Side-chain swaps in a minibinder for a Sutterella KTSC domain

Our target is a KTSC domain-containing protein from Sutterella, possibly just one domain of it.

Here is the target sequence: MKRIPIHRGGITSAGYDRTRRWLDVEFDTKRVLRAENVGSEIADRFLHSSAPHEYWKEEIEDVYTVREISAKESDEEKPAAKKSIDDLKRLFGDL

And here is the starting minibinder: SDDIEELKRLIRNEPNEDIQLVMLQLLRVARRLRRSPSEPLEIARSLVRVIRRFIAMEREMSRRTRVVIFRIIRRAIRRLRRLYAAAQ

Folding the sequences together gives this model.
Amino acid sequence: MKRIPIHRGGITSAGYDRTRRWLDVEFDTKRVLRAENVGSEIADRFLHSSAPHEYWKEEIEDVYTVREISAKESDEEKPAAKKSIDDLKRLFGDL
Amino acid sequence: SDDIEELKRLIRNEPNEDIQLVMLQLLRVARRLRRSPSEPLEIARSLVRVIRRFIAMEREMSRRTRVVIFRIIRRAIRRLRRLYAAAQ
């Protein structure tokens, strides 16, 4: 899944996979947590929250199944902004 | 309570997003009543919305889910009645 930049409340980025219903949150500590079976409305509210860390703690962390995902799993899914830059480089860079 | 923990278990295993939302809304009501019930009328309005959604969708819920939701709703109504009486 693609993650978007957040940079608020100790959260660096987050992303949602609608098909798998995974909400992935990258913290400033570089840990990535995956909440499972999250609906699209809840994920959207989290991603647009002005206080996403409080939303995570109050509405997600103790309700859904949450696991830490490995750096390898996280490395396969880049933040949207970083991925967009890489795509541009491939199109117009060293062909 | 055991009912709240069961509700959380039901939420995380519920594949129907609309049913899951009803349970999430009920969980939010229960938490507000427990943590800081400073606005009992607003909490009551939220509970009415949950009850209406529950009635509309109960046929699509498992028996276990319906029983747990009903028990929590009953407890929430009793709690709100006590808070209203205390505010008099």

Every structure and binding effect that follows comes from computation, not from measurement.

We begin with L24F/L27V, and its predicted standing is far below that of the parent sequence, meaning the best design so far. Both swaps sit in the binder's second helix, where Leu24 rests against the target's Ile42 and Tyr64, and Leu27 just grazes its Val63. The mutant yields no reliable bound structure. Phenylalanine may be too bulky here, but either swap could be responsible.

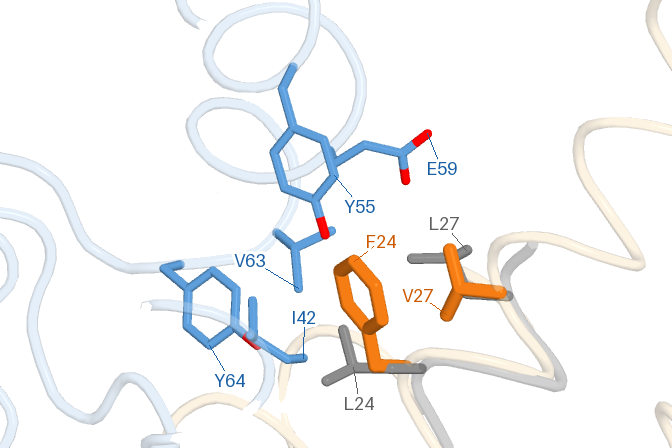
L24F/L27V near the target's Ile42, Val63 and Tyr64, with old side chains in gray, new ones in orange and target residues in blue. The close-ups each come from a single predicted structure, whose polar contacts are dashed; the text goes by what most predictions agree on, which may be fewer bonds.

It is K8W/R31Q whose binding we assess next, and that binding is predicted to be far weaker than the parent's. Lys8, in the binder's first helix, and Arg31, in its second, each form a salt bridge with the target's Asp62, and Arg31 also hydrogen-bonds to the backbone of the target's Glu58. The mutant cannot be placed with confidence, plausibly because neutral replacements leave Asp62 without its positive partners.

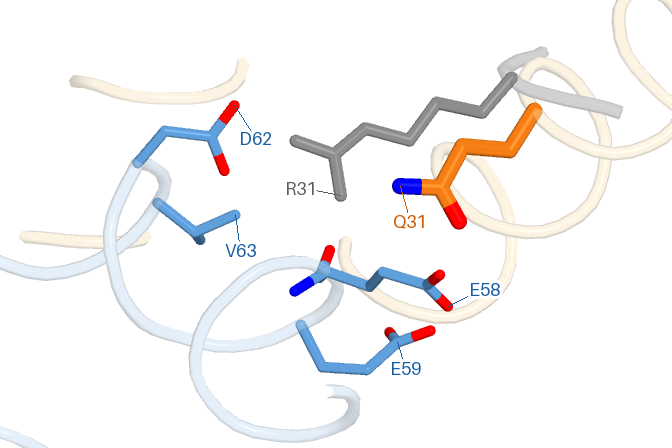
R31Q, laid onto the parent's pose, near the target's Glu58 and Asp62.

Provided R12E is present, the binder's hold is expected to loosen sharply. Arg12, in the first helix, hydrogen-bonds through its backbone to the target's Asn37, bonds to the backbone of Val63 and lies against Tyr64. With glutamate, no dependable complex emerges. A shorter, negative side chain cannot donate arginine's hydrogen bonds, and the target's nearby Asp62 may repel it.

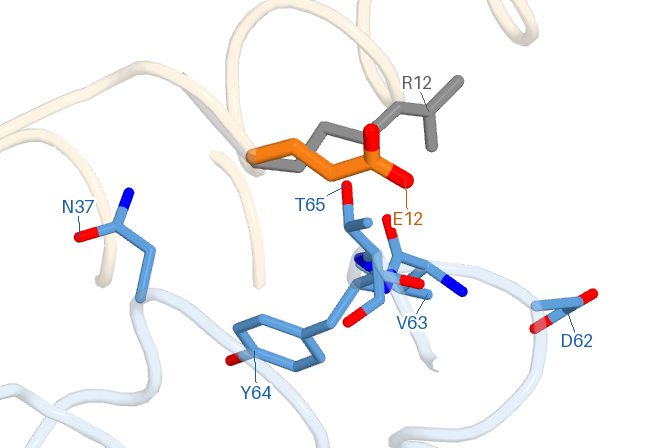
R12E, laid onto the parent's pose, near the target's Asn37, Asp62, Val63 and Tyr64.

For E17A/L27E, the prediction falls far short of the parent sequence. The binder's Glu17, early in the second helix, sits against the target's Gly39 and hydrogen-bonds to Ser40 and to the backbone of Ser40 and Glu41. That is the start of a target helix, where exposed amide groups welcome a carboxylate. Alanine cannot supply one, while the other swap puts a charge near the target's greasy Val63. Either might explain why the mutant has no convincing pose.

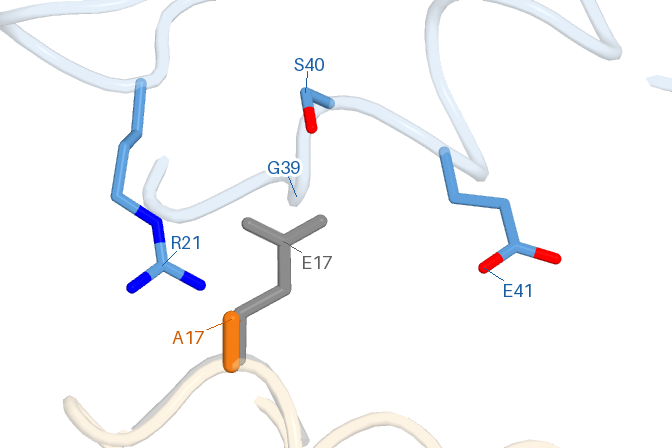
E17A, laid onto the parent's pose, near the target's Gly39, Ser40 and Glu41.

Now we assess R12Y/L24W/R31W, whose computed binding is much weaker than the parent's. Aromatic rings replace the arginine on the target's Tyr64, the leucine on its Ile42 and the arginine paired with its Asp62. The binding arrangement becomes uncertain. Crowding and lost positive charge are both reasonable suspects, and we cannot separate them.

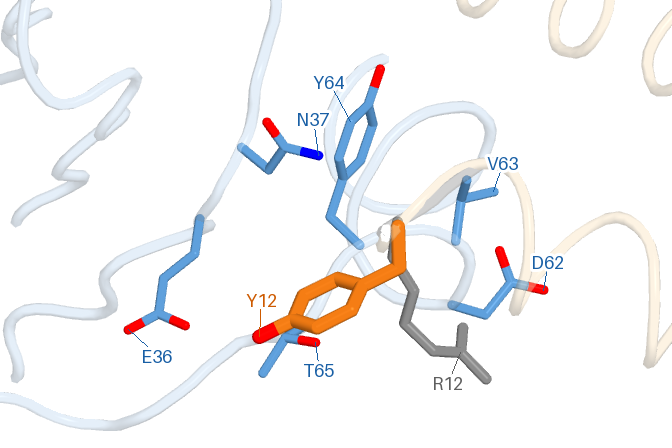
R12Y, laid onto the parent's pose, near the target's Asn37, Val63, Tyr64 and Thr65.

With R28Y in place, the modelled grip slackens greatly. Arg28, in the binder's second helix, forms a salt bridge with the target's Glu59, although it also lies close to the positive Arg45. Tyrosine would relieve that repulsion, yet the mutant finds no trustworthy pose. The salt bridge is probably worth more than the repulsion costs, or else the ring fits poorly.

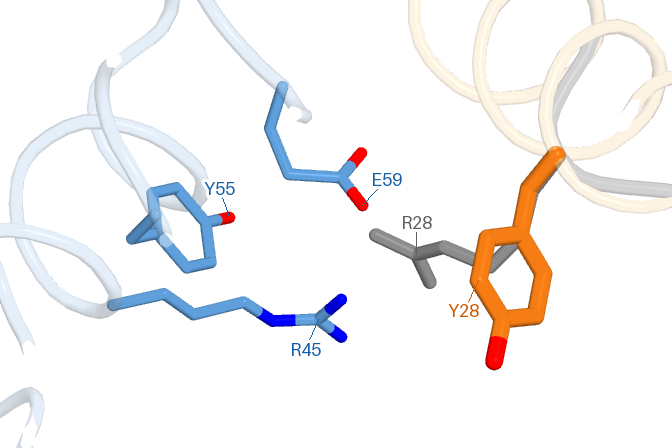
R28Y, laid onto the parent's pose, near the target's Arg45, Tyr55 and Glu59.

For R31K, the predicted standing is far above the parent's. Lysine keeps the salt bridge to the target's Asp62 but drops the hydrogen bond to the Glu58 backbone, and elsewhere the binder's Arg12 gains contact with the target's Thr65. Perhaps the slimmer positive group lets the helices settle better, though these contacts hardly explain so large a gain. This mutant becomes the parent sequence.

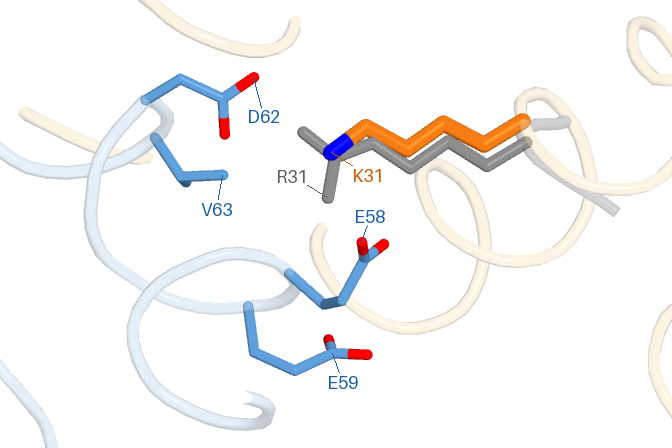
R31K near the target's Glu58, Glu59 and Asp62.

The next mutant is I11V/P15Q, and its binding is predicted to be stronger than the parent's. In the binder's first helix, Val11 rests on the target's Val63 just as isoleucine did. In the following loop, Gln15 keeps proline's backbone hydrogen bond to Arg21, on a target strand. Meanwhile the binder's Lys31 switches its salt bridge from Asp62 to Glu58. Losing proline may relax the loop, but the contacts show no clear cause. Both swaps are carried forward.

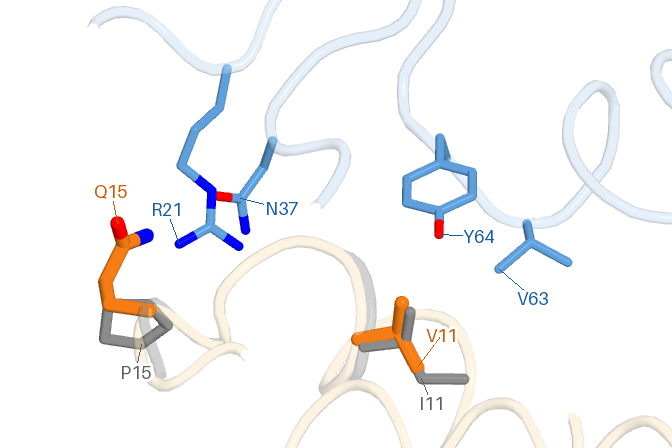
I11V/P15Q near the target's Arg21, Asn37 and Val63.

Given E17P/L27M, the hold on the target is expected to weaken drastically. In the parent, Glu17 is hydrogen-bonded around the target's Ser40, and Leu27 now sits firmly against its Val63. Proline offers no side-chain hydrogen bonds, and methionine trades a branched side chain for a more flexible one. No credible complex is found, and the blame could lie with either swap.

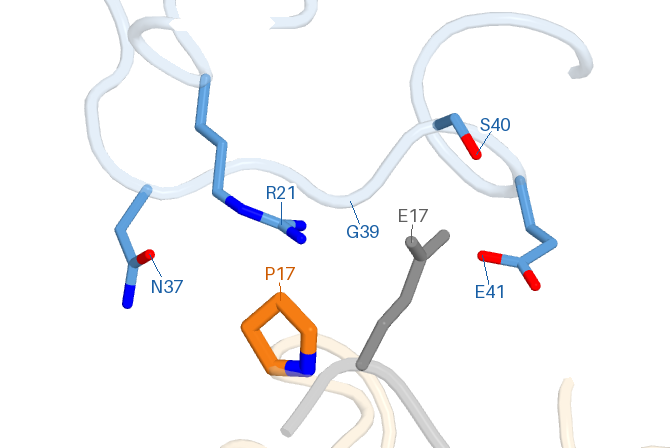
E17P near the target's Gly39, Ser40 and Glu41.

K8V/R35M ranks far behind the parent sequence in predicted binding. The binder's Lys8 pairs with the target's Asp62, and Arg35, farther along the second helix, pairs with its Glu58. Valine and methionine can form neither salt bridge, and the mutant's placement is unresolved. This acidic stretch of the target appears to want positive neighbours.

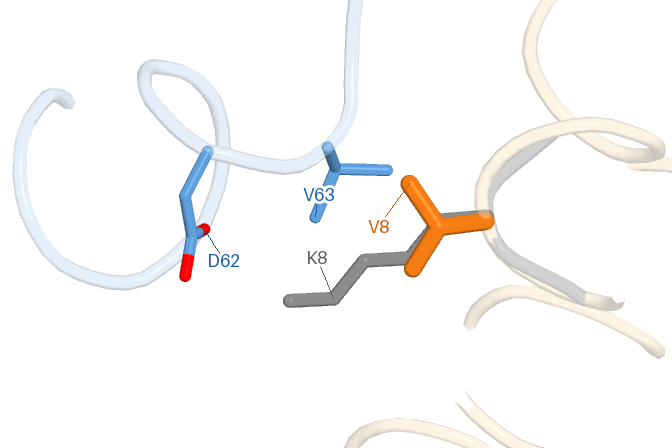
K8V, laid onto the parent's pose, near the target's Asp62 and Val63.

We turn to V11I/L24V/S62M, where the computed binding is stronger than the parent's. The restored Ile11 touches the target's Tyr64 as well as Val63, while the smaller Val24 keeps Ile42 and gives up Tyr64. The binder's position 62, in a loop, makes no lasting target contact before or after. Elsewhere, the binder's Arg28 lies against Glu59 and near Arg45, Lys31 moves its salt bridge back to Asp62, and Gln20 loses a hydrogen bond to the target's Arg21. The hydrophobic side chains may share the space better, but no single swap can claim the gain. This is our new parent sequence.

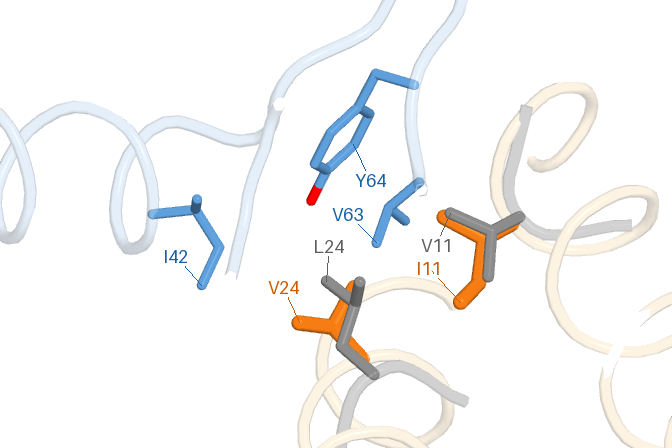
V11I/L24V near the target's Ile42, Val63 and Tyr64.

Once E14Q/E17T/R35H is introduced, the predicted hold loosens a great deal. Gln14, in the binder's loop, keeps its backbone bond to the target's Asn37 and adds one to Arg21, which the binder's Gln20 also regains. But Thr17 only brushes Arg21, Gly39 and Ser40, His35 loses the salt bridge to Glu58, and the binder's Arg28 no longer lies against Glu59. The new bonds apparently cannot make up for those losses.

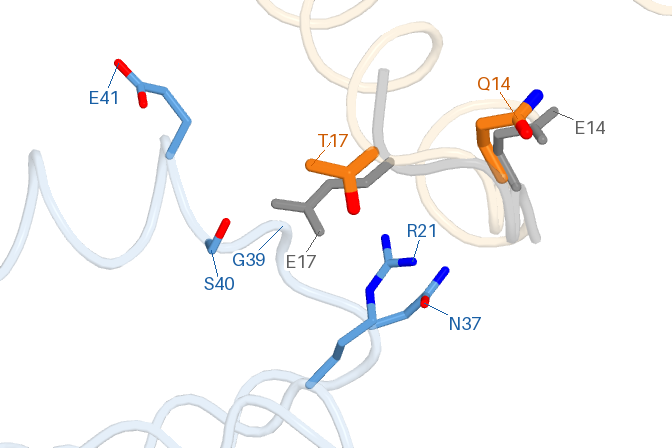
E14Q/E17T near the target's Arg21, Asn37, Gly39 and Ser40.

For R12K/Q15L/R35Y, the computed standing is far beneath the parent's. Lys12 retains the backbone bond to the target's Asn37 and still touches Val63, but loses the hydrogen bond to Val63 and the contacts with Tyr64 and Thr65. Leu15 keeps its bond to the target's Arg21, as a backbone interaction allows. Tyr35 has no stable partner in place of Glu58. The losses at binder positions 12 and 35 are the likelier causes.

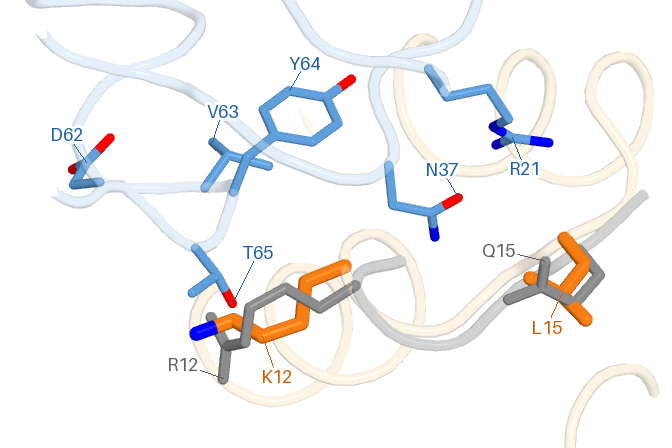
R12K/Q15L near the target's Arg21, Asn37, Val63, Tyr64 and Thr65.

Here it is L21F that we assess, and its predicted binding is about on par with the parent's. Leu21, in the binder's second helix, lies on the target's Glu41 and Ile42. Phenylalanine keeps those contacts and reaches Arg45 too. There seems to be room for a ring but no clear reward for it, so the parent keeps its leucine.

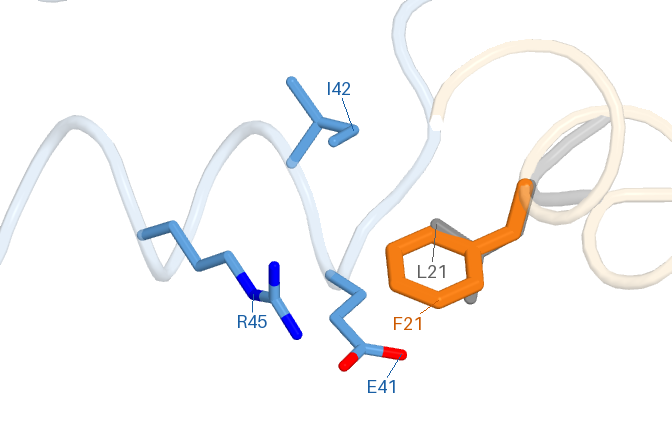
L21F near the target's Glu41, Ile42 and Arg45.

Provided R12K/R28N is present, the hold is expected to be far looser. Lys12 keeps the Asn37 backbone bond and touches the target's Val63 and Tyr64, but again lacks the hydrogen bond to Val63 and the contact with Thr65. Asn28 escapes the target's Arg45, but forfeits the salt bridge and scarcely reaches Glu59. Charge alone may not suffice at position 12, although the swap at 28 could account for the drop.

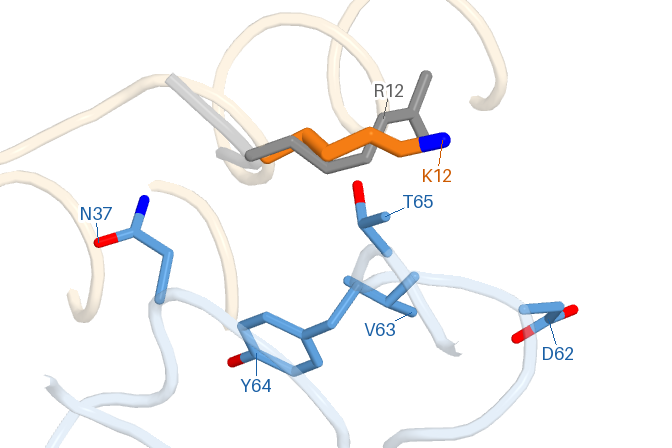
R12K near the target's Asn37, Val63, Tyr64 and Thr65.

N16Q/Q20I places far below the parent sequence in the prediction. Asn16, in the binder's loop, has no persistent target contact, whereas Gln20, in the second helix, hydrogen-bonds to the backbone of the target's Asn37 and Gly39. The mutant has no well-defined bound position. Isoleucine's inability to make those bonds is the natural suspect, though the other swap might disturb the loop.

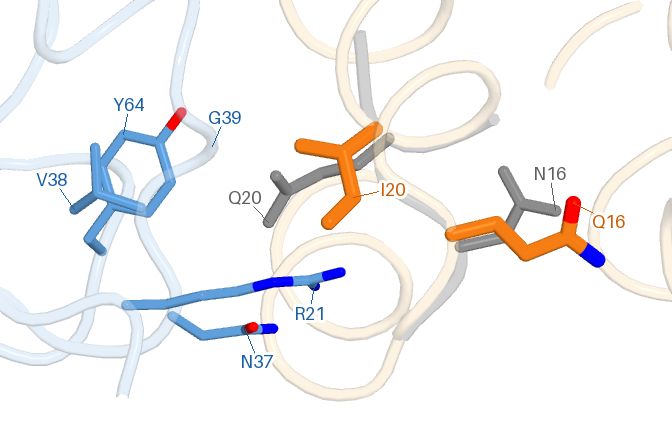
N16Q/Q20I, laid onto the parent's pose, near the target's Asn37, Val38 and Gly39.

Next comes E17K, whose modelled binding is far weaker than the parent's. Lysine forms a salt bridge with the target's Glu41, but abandons Gly39 and the hydrogen bonds at Ser40. Although the binder's Glu14 gains a backbone bond to Arg21 and its Arg28 moves clear of Arg45, its Arg12 loses Thr65 and its Leu21 loses Ile42. This lone swap suggests that capping the target's helix matters more than pairing with a nearby charge.

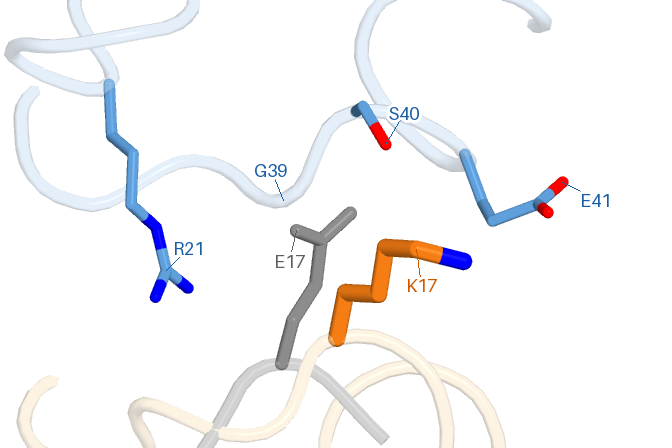
E17K near the target's Gly39, Ser40 and Glu41.

With K8E/Q20E, the binder's hold is predicted to loosen severely. Glu8 puts a negative charge where lysine paired with the target's Asp62. Glu20 keeps glutamine's shape but loses the amide that can donate hydrogen bonds along the target's Asn37 to Gly39 backbone. No pose can be trusted, and either change could be the reason.

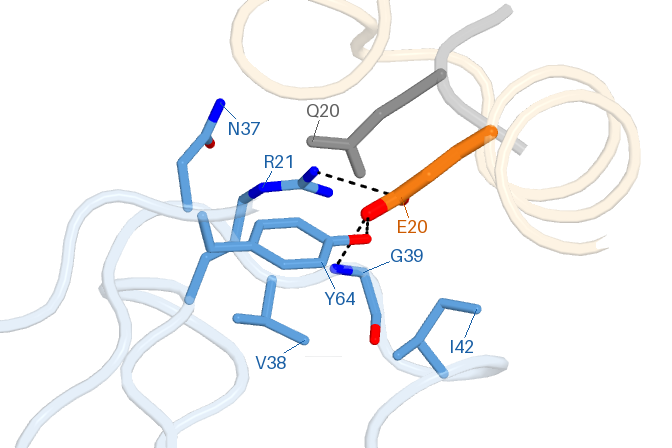
Q20E near the target's Arg21, Asn37 and Gly39.

The best design overall is the parent reached with V11I/L24V/S62M. It differs from the start by P15Q/L24V/R31K/S62M, has a confidently modelled interface, and is predicted to bind far better than the starting design.

Its sequence is: SDDIEELKRLIRNEQNEDIQLVMVQLLRVAKRLRRSPSEPLEIARSLVRVIRRFIAMEREMMRRTRVVIFRIIRRAIRRLRRLYAAAQ

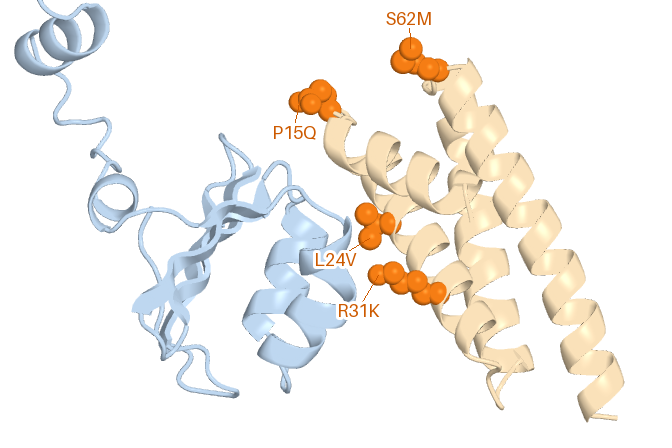
The whole final complex, with the target in pale blue, the binder in pale orange and the side chains that differ from the start as orange spheres.

So what does this target want? The predictions favor positive side chains facing its acidic Glu58, Glu59 and Asp62: the binder's Lys8 and Lys31 for Asp62, Arg28 for Glu59, and Arg35 for Glu58. Single swaps support lysine over arginine at 31, and arginine over tyrosine at 28. The case for positions 8 and 35 rests on combined swaps.

They also favor moderate hydrophobic side chains over the target's Ile42, Val63 and Tyr64, supplied by the binder's Ile11, Leu21, Val24 and Leu27. Position 21 tolerates phenylalanine, whereas rings at 24 appear only in mutants that fare badly.

Finally, they favor precise hydrogen bonding to the target's backbone: the binder's Arg12 to Val63, Glu17 at the helix beginning with Ser40, and Gln20 along Asn37 to Gly39. Binder positions 14 and 15 bond through their own backbones and seem less particular about side chains. On this computed evidence, avoid reversing the charge at 12 or 17, stripping positive charge from opposite the acidic patch, or trading a well-placed hydrogen bond for mere bulk or a new salt bridge.